# Side chains at the interface of a minibinder and a Croceimicrobium Orf3-like domain

An arginine stands at the entrance to one of the target's strands, a positive charge on a protein rich in aspartate and glutamate. The target is the plasmid pRiA4b Orf3-like domain-containing protein from Croceimicrobium, possibly just one domain of it, and the binder is a 77-residue minibinder. Every structure and binding outcome here is a model's prediction, with no laboratory measurement behind it.

Target sequence: MSIKIRVVLDWEEEDVLRDLLVPADLNLDQLHLAILQSFQLSPGEMASFYHSNEDWEQGHEIPLMPFDERQTSMKDLQVQHVLGEEGDRLLYVYDFLEMWTFFLEVLSAEGPETERSKVVLIQGMRPEEAPKRPEAQGSNDLFADLDLDLDEFDDFDDYQE

Starting binder: SNPYKITDKFAQKFVDRKLPNSEIDDVKYLSDTEAIIFVYSKDSGLIYPVLLKRKGKRLKALMVSGHEEEYYLYANQ

Structure prediction before any mutation:
């Protein structure tokens, strides 16, 4: 089965969110990478999921990189273990200096089977820096206002048929 | 034939050159010069849409924009 998860950037000024459809057995370290890709954030910084509740309170930590071998980490858990039911919630925090914060909620736990995770809803653009004040808007170097001069890509013209 | 048409070959070259460690999952042609490429990233394991808009020899590539409401329609497949 697949699980549909709404991932909402913690930003009071604008609605920036993605809906992801993921395999139920996806590991949380894989979900972490999918979230970053869907918001066009580069990986390589520290990150944690946190258990949460109806009030979005930050609960028990599930880190990407545990400091203690006894600590459960993202690679030890699957989406279905912590986001297996409609309405289940996690917080996700990426880059402990920037503090990119996201609210996760399961929209459906009985979706069609999928082998690969996919984005099924895209709304808004993230700001350039993690939200602290209104009016900050992110730009995506790869996808926003990317203009390519096709003269630098002459190969594109060679294969017209 | 339109010399500025976005074709399967054009889309493949865009991905090969601009999106490392990725492959095309599907392409939806909106017009001769506009297409949505559903790109699979091997690094993140995620399929995500890229809207290509071609105007002559220039190409714009957009994943998400507040001005691109059409994106949400195609992302909900």

That arginine is the target's R116, which meets the starting binder's E23, D25 and Y40. The binder's third strand pairs with the target's S117 and V119 through I47, while binder L46 lies between that target strand and the helix carrying Q37. The target's acidic tail runs along the binder's fourth strand and first helix, presenting L148, L150, F153 and F156.

Each round makes two edits to the parent, the best design so far, and is compared with it.

## Round 1: S to D at position 65, H to F at position 67

Predicted affinity increases, and this design becomes the parent. Neither original loop residue has a steady contact with the target. Now D65 hydrogen-bonds to the backbone of the target's G124, while F67 rests against the target's V120 and I122 and forms a backbone hydrogen bond with I122. Binder E68 also reaches target L121. A nonpolar ring suits this hydrophobic strand, and the interface appears to extend along it, though either edit could supply the gain.

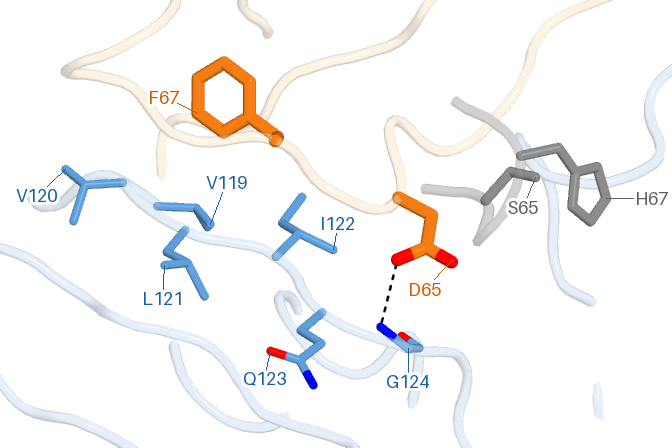
H to F at position 67 and S to D at position 65 beside target V119 through G124, with the old binder laid onto the new pose, old side chains gray, new ones orange and target residues blue. Here and below, any dashes link polar atoms that lie close in one sampled model; some don't hold up in repeat predictions, and the text doesn't count them.

## Round 2: K to T at position 9, L to Q at position 62

The pair leaves predicted affinity about the same, so the parent stays. K9, in the first helix, only grazes the target's Q160, and T9 has no steady partner. On the fourth strand, neither L62 nor Q62 holds a contact. There seems to be little here to lose, and the polar replacements add no contacts of their own.

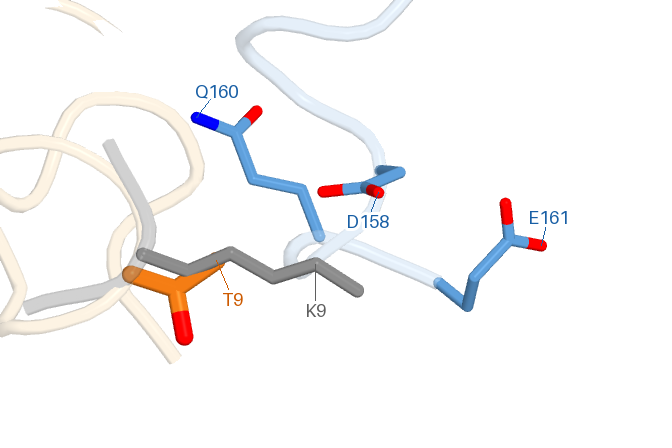
K to T at position 9, near target D158, Q160 and E161.

## Round 3: D to E at position 32, V to P at position 64

Predicted affinity rises, and both edits carry forward. Loop position 32 has no steady target contact with either acid, and P64 brushes the target's I122 as lightly as valine does. Elsewhere, binder Y48 and P49 settle against target V119, and binder M63 gains target S38 while losing M125. Proline restricts the backbone and might steady its loop, but the edited residues' own contacts do not explain the increase.

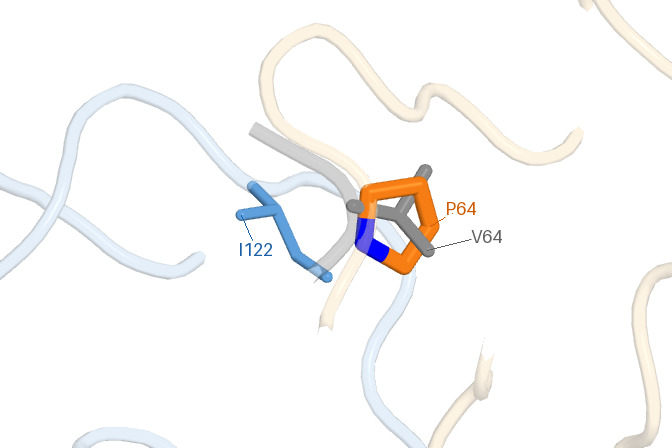
V to P at position 64, beside target I122.

## Round 4: L to V at position 19, D to E at position 25

There is no appreciable change in predicted affinity, and the parent is kept. V19, in a loop, lies against the target's F143 just as leucine does. E25, on the first strand, preserves aspartate's salt bridge to the target's R116. Each edit retains the chemistry its partner calls for, which probably makes the change in length tolerable.

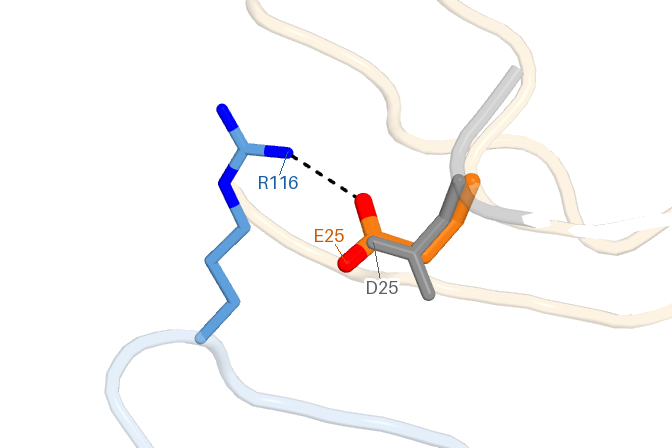
D to E at position 25, with target R116.

## Round 5: Y to T at position 40, L to S at position 59

These edits decrease predicted affinity and are dropped. On the second strand, T40 replaces tyrosine's packing against the target's R116 with a hydrogen bond. On the fourth, L59 pairs its backbone with the target's L148 and nestles against L148 and L150, whereas S59 makes only glancing contacts. The pose shifts, and the binder's F10 and F14 lose hydrophobic partners in the tail. Serine is probably too small and polar to organize that cluster, although the lost tyrosine may also matter.

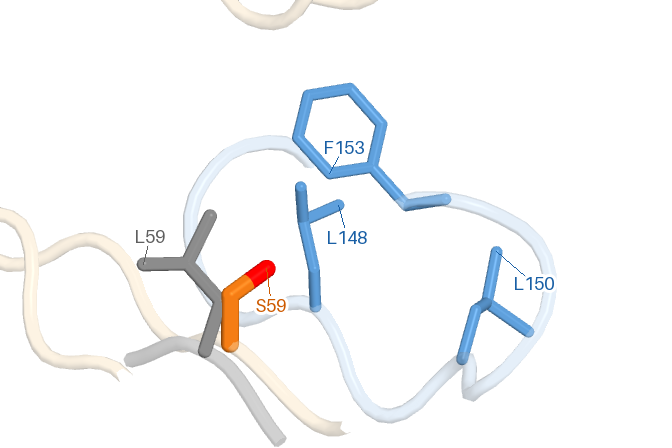
L to S at position 59, among target L148, L150 and F153.

## Round 6: V to W at position 50, K to R at position 57

Predicted affinity falls sharply, and the parent stands. V50, on the third strand, has no steady target contact, and the much larger tryptophan merely skims the target's Q40. In the loop, R57 keeps lysine's salt bridge to target D151 but loses the backbone hydrogen bond with L150. The pose moves, and binder K13 and R17 give up polar bonds to target D155. The bulky ring may displace the tail, or arginine may fit the loop poorly despite its charge.

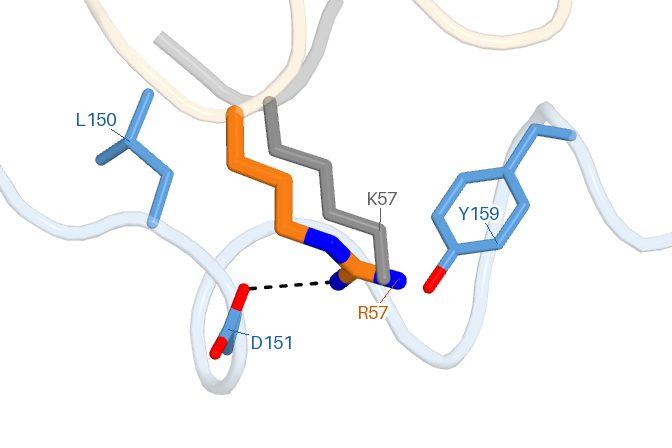
K to R at position 57, with target L150, D151 and Y159.

## Round 7: F to R at position 67, E to D at position 69

The result is a decrease in predicted affinity, so neither edit is kept. R67 loses all of phenylalanine's contacts with the target's V120 and I122. E69, in the second helix, has a salt bridge to target K118 and a backbone hydrogen bond with V120, while the shorter D69 holds neither. A charged side chain is a poor match for the nonpolar patch, and together the edits seem to loosen the binder from this strand.

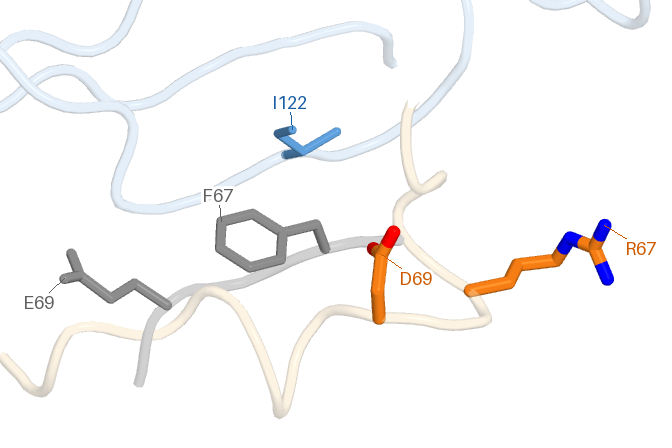
F to R at position 67 and E to D at position 69 near target I122, with the old binder laid onto the new pose.

## Round 8: L to I at position 19, E to Y at position 69

Predicted affinity holds roughly level, leaving the parent in place. I19 keeps the contact with the target's F143. Y69 gives up the salt bridge to target K118 but retains both the packing and the backbone hydrogen bond at V120. Set beside the aspartate variant, this suggests that staying against V120 matters more than a negative charge at position 69.

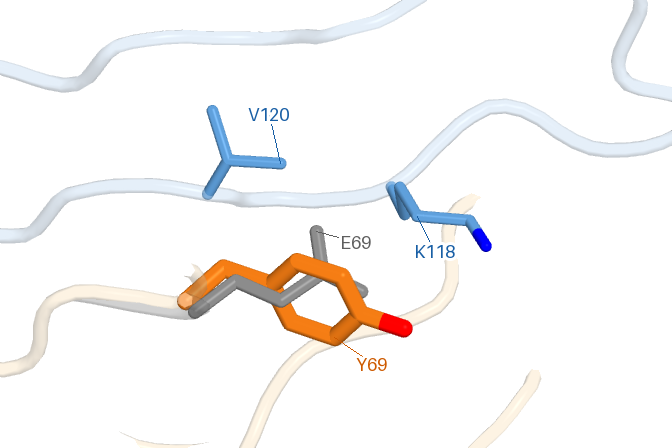
E to Y at position 69, with target K118 and V120.

## Round 9: Y to R at position 40, Y to F at position 48

A large decrease in predicted affinity rules this pair out. R40 still lies against the target's R116, but now brings like charges together, and binder E23 loses its salt bridge to that arginine. F48, on the third strand, keeps tyrosine's packing on target Q37 and V119. Repulsion is the more visible explanation, but a cost from removing the hydroxyl at position 48 cannot be excluded.

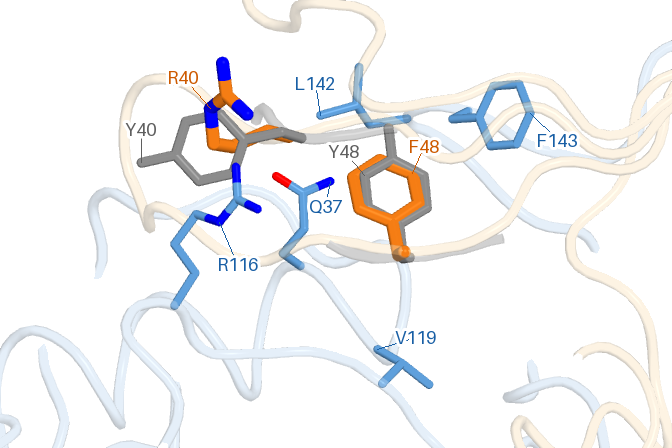
Y to F at position 48 and Y to R at position 40, with target Q37, R116, V119, L142 and F143.

## Round 10: R to S at position 17, K to E at position 57

Predicted affinity goes down, and the parent is unchanged. R17, in the first helix, forms a salt bridge with the target's D155 and leans on F156, while K57 engages target L150 and D151. Neither replacement keeps a steady contact, and the pose shifts. Removing two positive charges and adding a negative one plausibly weakens the hold on such an acidic tail.

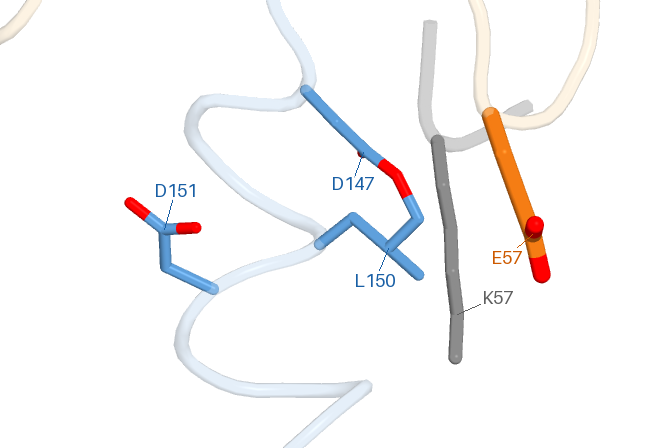
K to E at position 57, near target D147, L150 and D151.

## Round 11: P to M at position 64, G to E at position 66

With these loop edits predicted affinity is essentially unchanged, and they are not adopted. The binder takes a different pose, in which M64 reaches the target's S38, V119 and I122. E66, however, loses glycine's backbone hydrogen bond with I122 and only brushes target M125. Added packing may offset the lost bond, though the new pose makes that reading uncertain.

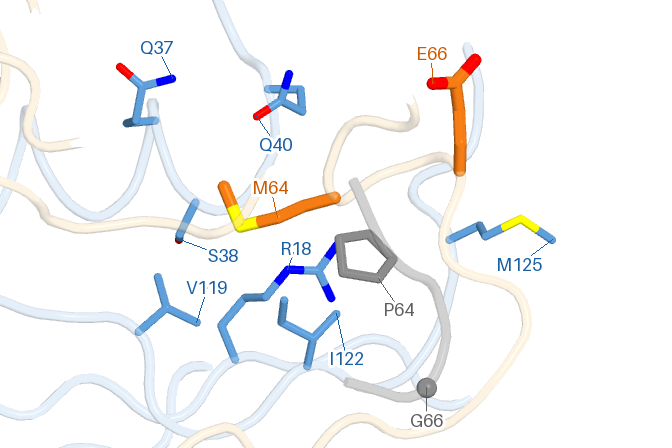
P to M at position 64 and G to E at position 66 near target R18, Q37, S38, Q40, V119, I122 and M125, with the old binder laid onto the new pose.

## Round 12: K to T at position 5, M to D at position 63

Predicted affinity declines, so the parent remains. Near the binder's N terminus, T5 loses only lysine's faint contacts with the target's Y159 and E161. M63, in a loop, fits against target S38, Q40 and I122, whereas D63 makes a salt bridge to target R18 and a hydrogen bond to Q40. The pose shifts and the first helix loses several tail contacts. The new polar bonds apparently do not make up for the lost packing, although this edit is not tested alone.

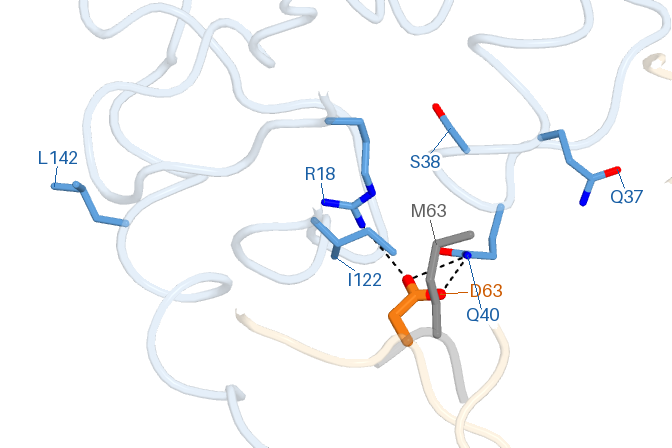
M to D at position 63, among target R18, Q37, S38, Q40, I122 and L142.

## Round 13: Y to H at position 48, P to A at position 64

This pair greatly decreases predicted affinity and is discarded. H48 keeps tyrosine's contact with the target's Q37 but no longer reaches V119. A64, like proline, scarcely meets target I122. The pose shifts, and binder F10 and F14 both lose target F156. Histidine may be too small or polar here, and alanine may loosen the loop. Since phenylalanine keeps V119 and also appears in a much weaker prediction, that contact alone may not be the explanation.

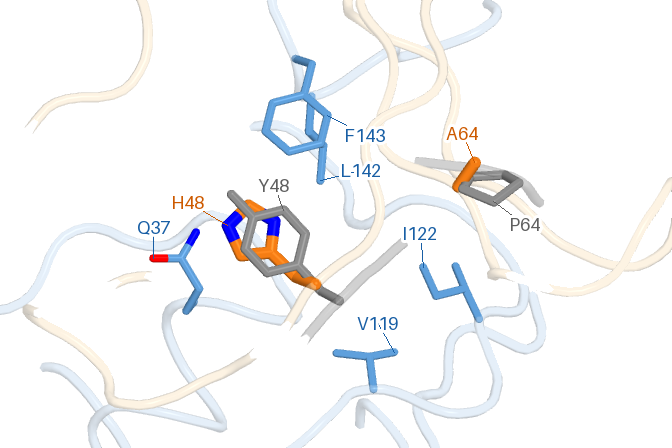
Y to H at position 48 and P to A at position 64, with target Q37, V119, I122, L142 and F143.

## Round 14: Y to N at position 40, I to Q at position 47

Predicted affinity drops steeply, and the parent is retained. N40 still touches the target's R116. Q47 preserves the backbone pairing with target S117 and V119 and the contact with K118, but loses isoleucine's packing on R116. Binder E23 and D25 both lose their salt bridges to it. Tyrosine and isoleucine may together hold the arginine where those acids can reach it.

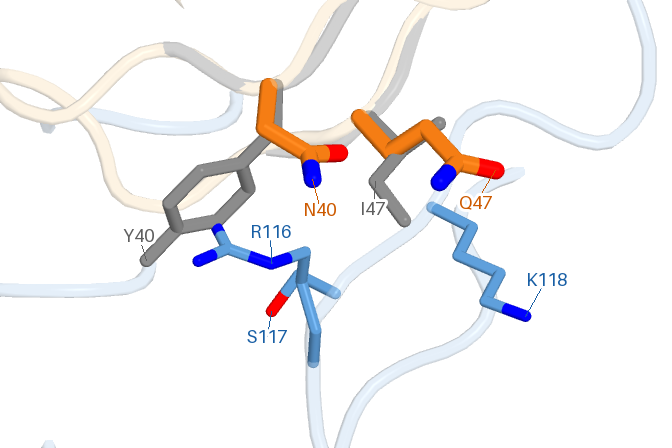
I to Q at position 47 and Y to N at position 40, beside target R116, S117 and K118.

## Round 15: I to Y at position 47, K to R at position 60

The edits bring a large decrease in predicted affinity and are left behind. Like glutamine, Y47 maintains the strand pairing but loses the target's R116. On the fourth strand, R60 trades lysine's contact with target D147 for a salt bridge to D141, and binder F10 loses target L150 and F156. Isoleucine's compact, branched shape may suit its site best, though R60 could also be drawing the tail out of position.

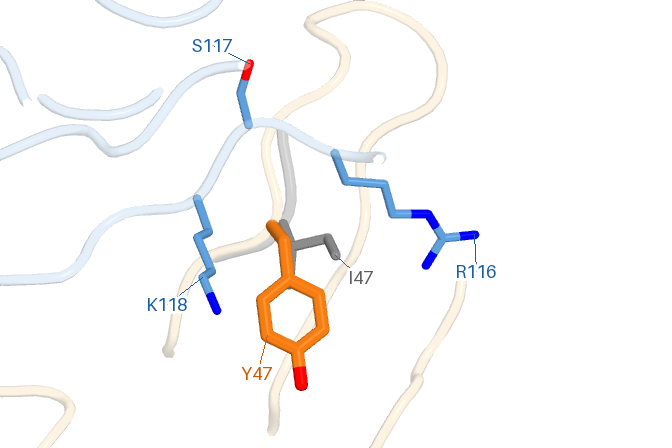
I to Y at position 47, beside target R116, S117 and K118.

## Round 16: K to L at position 28, L to A at position 62

Predicted affinity increases, making this design the new parent. Position 28, on the first strand, has no steady target contact before or after. A62 sits against the target's D145, which neither leucine nor glutamine steadily does. Binder Y72 gains target K118, and binder E69 moves its salt bridge from K118 to the target's K4. A small side chain may let the tail lie closer, but an indirect contribution from L28 is also possible.

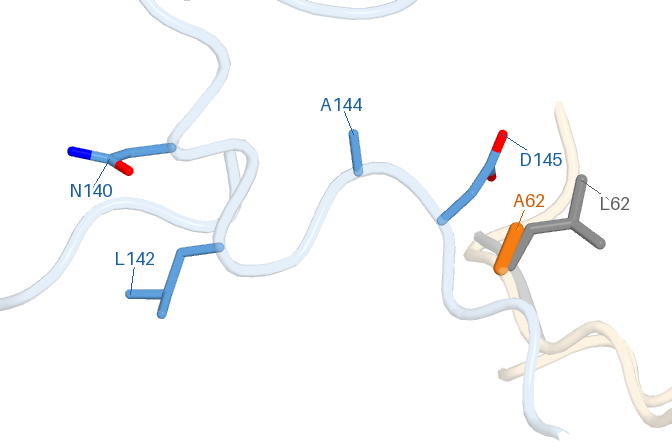
L to A at position 62, near target N140, L142, A144 and D145.

## Round 17: L to F at position 59, P to D at position 64

Predicted affinity is lower, and the parent stays. F59 reaches the target's F156 but abandons L148 and L150, including the backbone bond with L148. D64 remains only lightly in touch with target I122. As with serine at position 59, the pose shifts and binder F10 loses target L150. This suggests that the site needs leucine's shape as well as its hydrophobicity, although losing the proline may contribute.

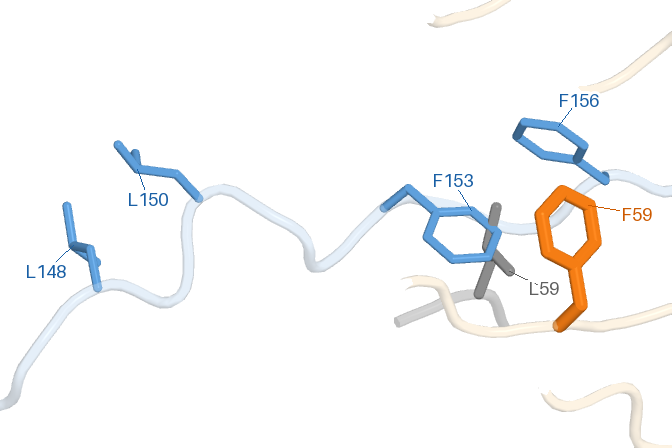
L to F at position 59, among target L148, L150, F153 and F156.

## Round 18: A to R at position 61, P to Y at position 64

The combination decreases predicted affinity and is not carried forward. A61, on the fourth strand, packs against the target's L146 and pairs with its backbone. R61 loses both interactions and only grazes target L148, D149 and L150. Y64 adds nothing firm at target I122, and binder F10 and F14 lose target L150 and L146, respectively. Arginine probably crowds the tail at this spot, though its effect cannot be separated from that of Y64.

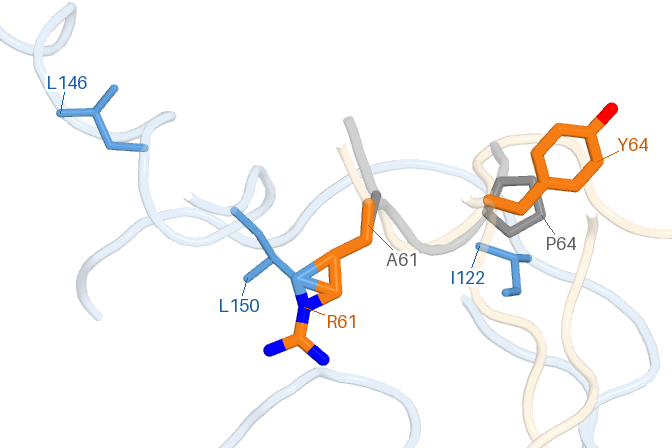
A to R at position 61 and P to Y at position 64, with target I122, L146 and L150.

## The resulting design

The best design overall comes from round 16. It differs from the start at L28, E32, A62, P64, D65 and F67. Its predicted affinity is far higher than the starting binder's, and its interface is modelled with confidence.

Final binder: SNPYKITDKFAQKFVDRKLPNSEIDDVLYLSETEAIIFVYSKDSGLIYPVLLKRKGKRLKAAMPDGFEEEYYLYANQ

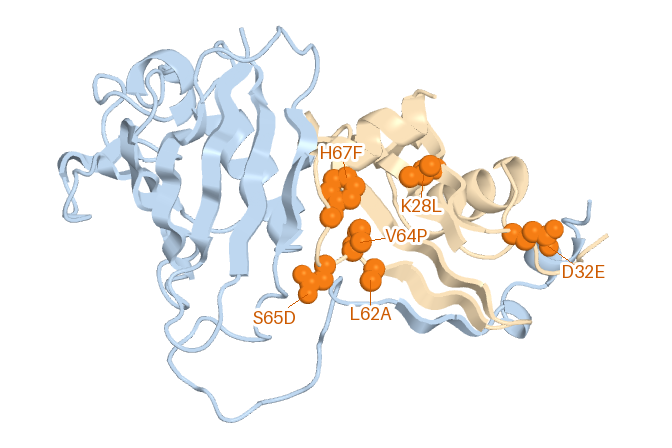
The whole final complex, with the target pale blue, the binder pale orange and side chains that differ from the start as orange spheres.

## What this target wants from a binder

The predictions favor a binder that holds both the strand following the target's R116 and the acidic tail. Because the edits come in pairs, individual preferences are inferences.

Around R116, they favor acids at binder positions 23 and 25, tyrosine at 40 and isoleucine at 47. Binder L46, never edited, spans the target's strand and helix, with Y48 alongside. Farther along, nonpolar M63 and F67 cover the target's I122, D65 bonds to the target's backbone, and position 69 accepts glutamate or tyrosine, both of which stay against target V120.

For the tail, they favor leucine at binder position 59 and alanine at 61 and 62, with F10 and F14 meeting its hydrophobic residues. Binder K13, R17 and K57 supply positive charges for its aspartates. Position 19 tolerates valine, leucine or isoleucine.

The predictions argue against positive charge beside the target's R116, acid at binder position 57, charged replacements at 61, 63 or 67, and extra bulk at 47, 50 or 59. Above all, they favor keeping backbone pairing and close packing together, since new salt bridges do not rescue the designs that disturb them.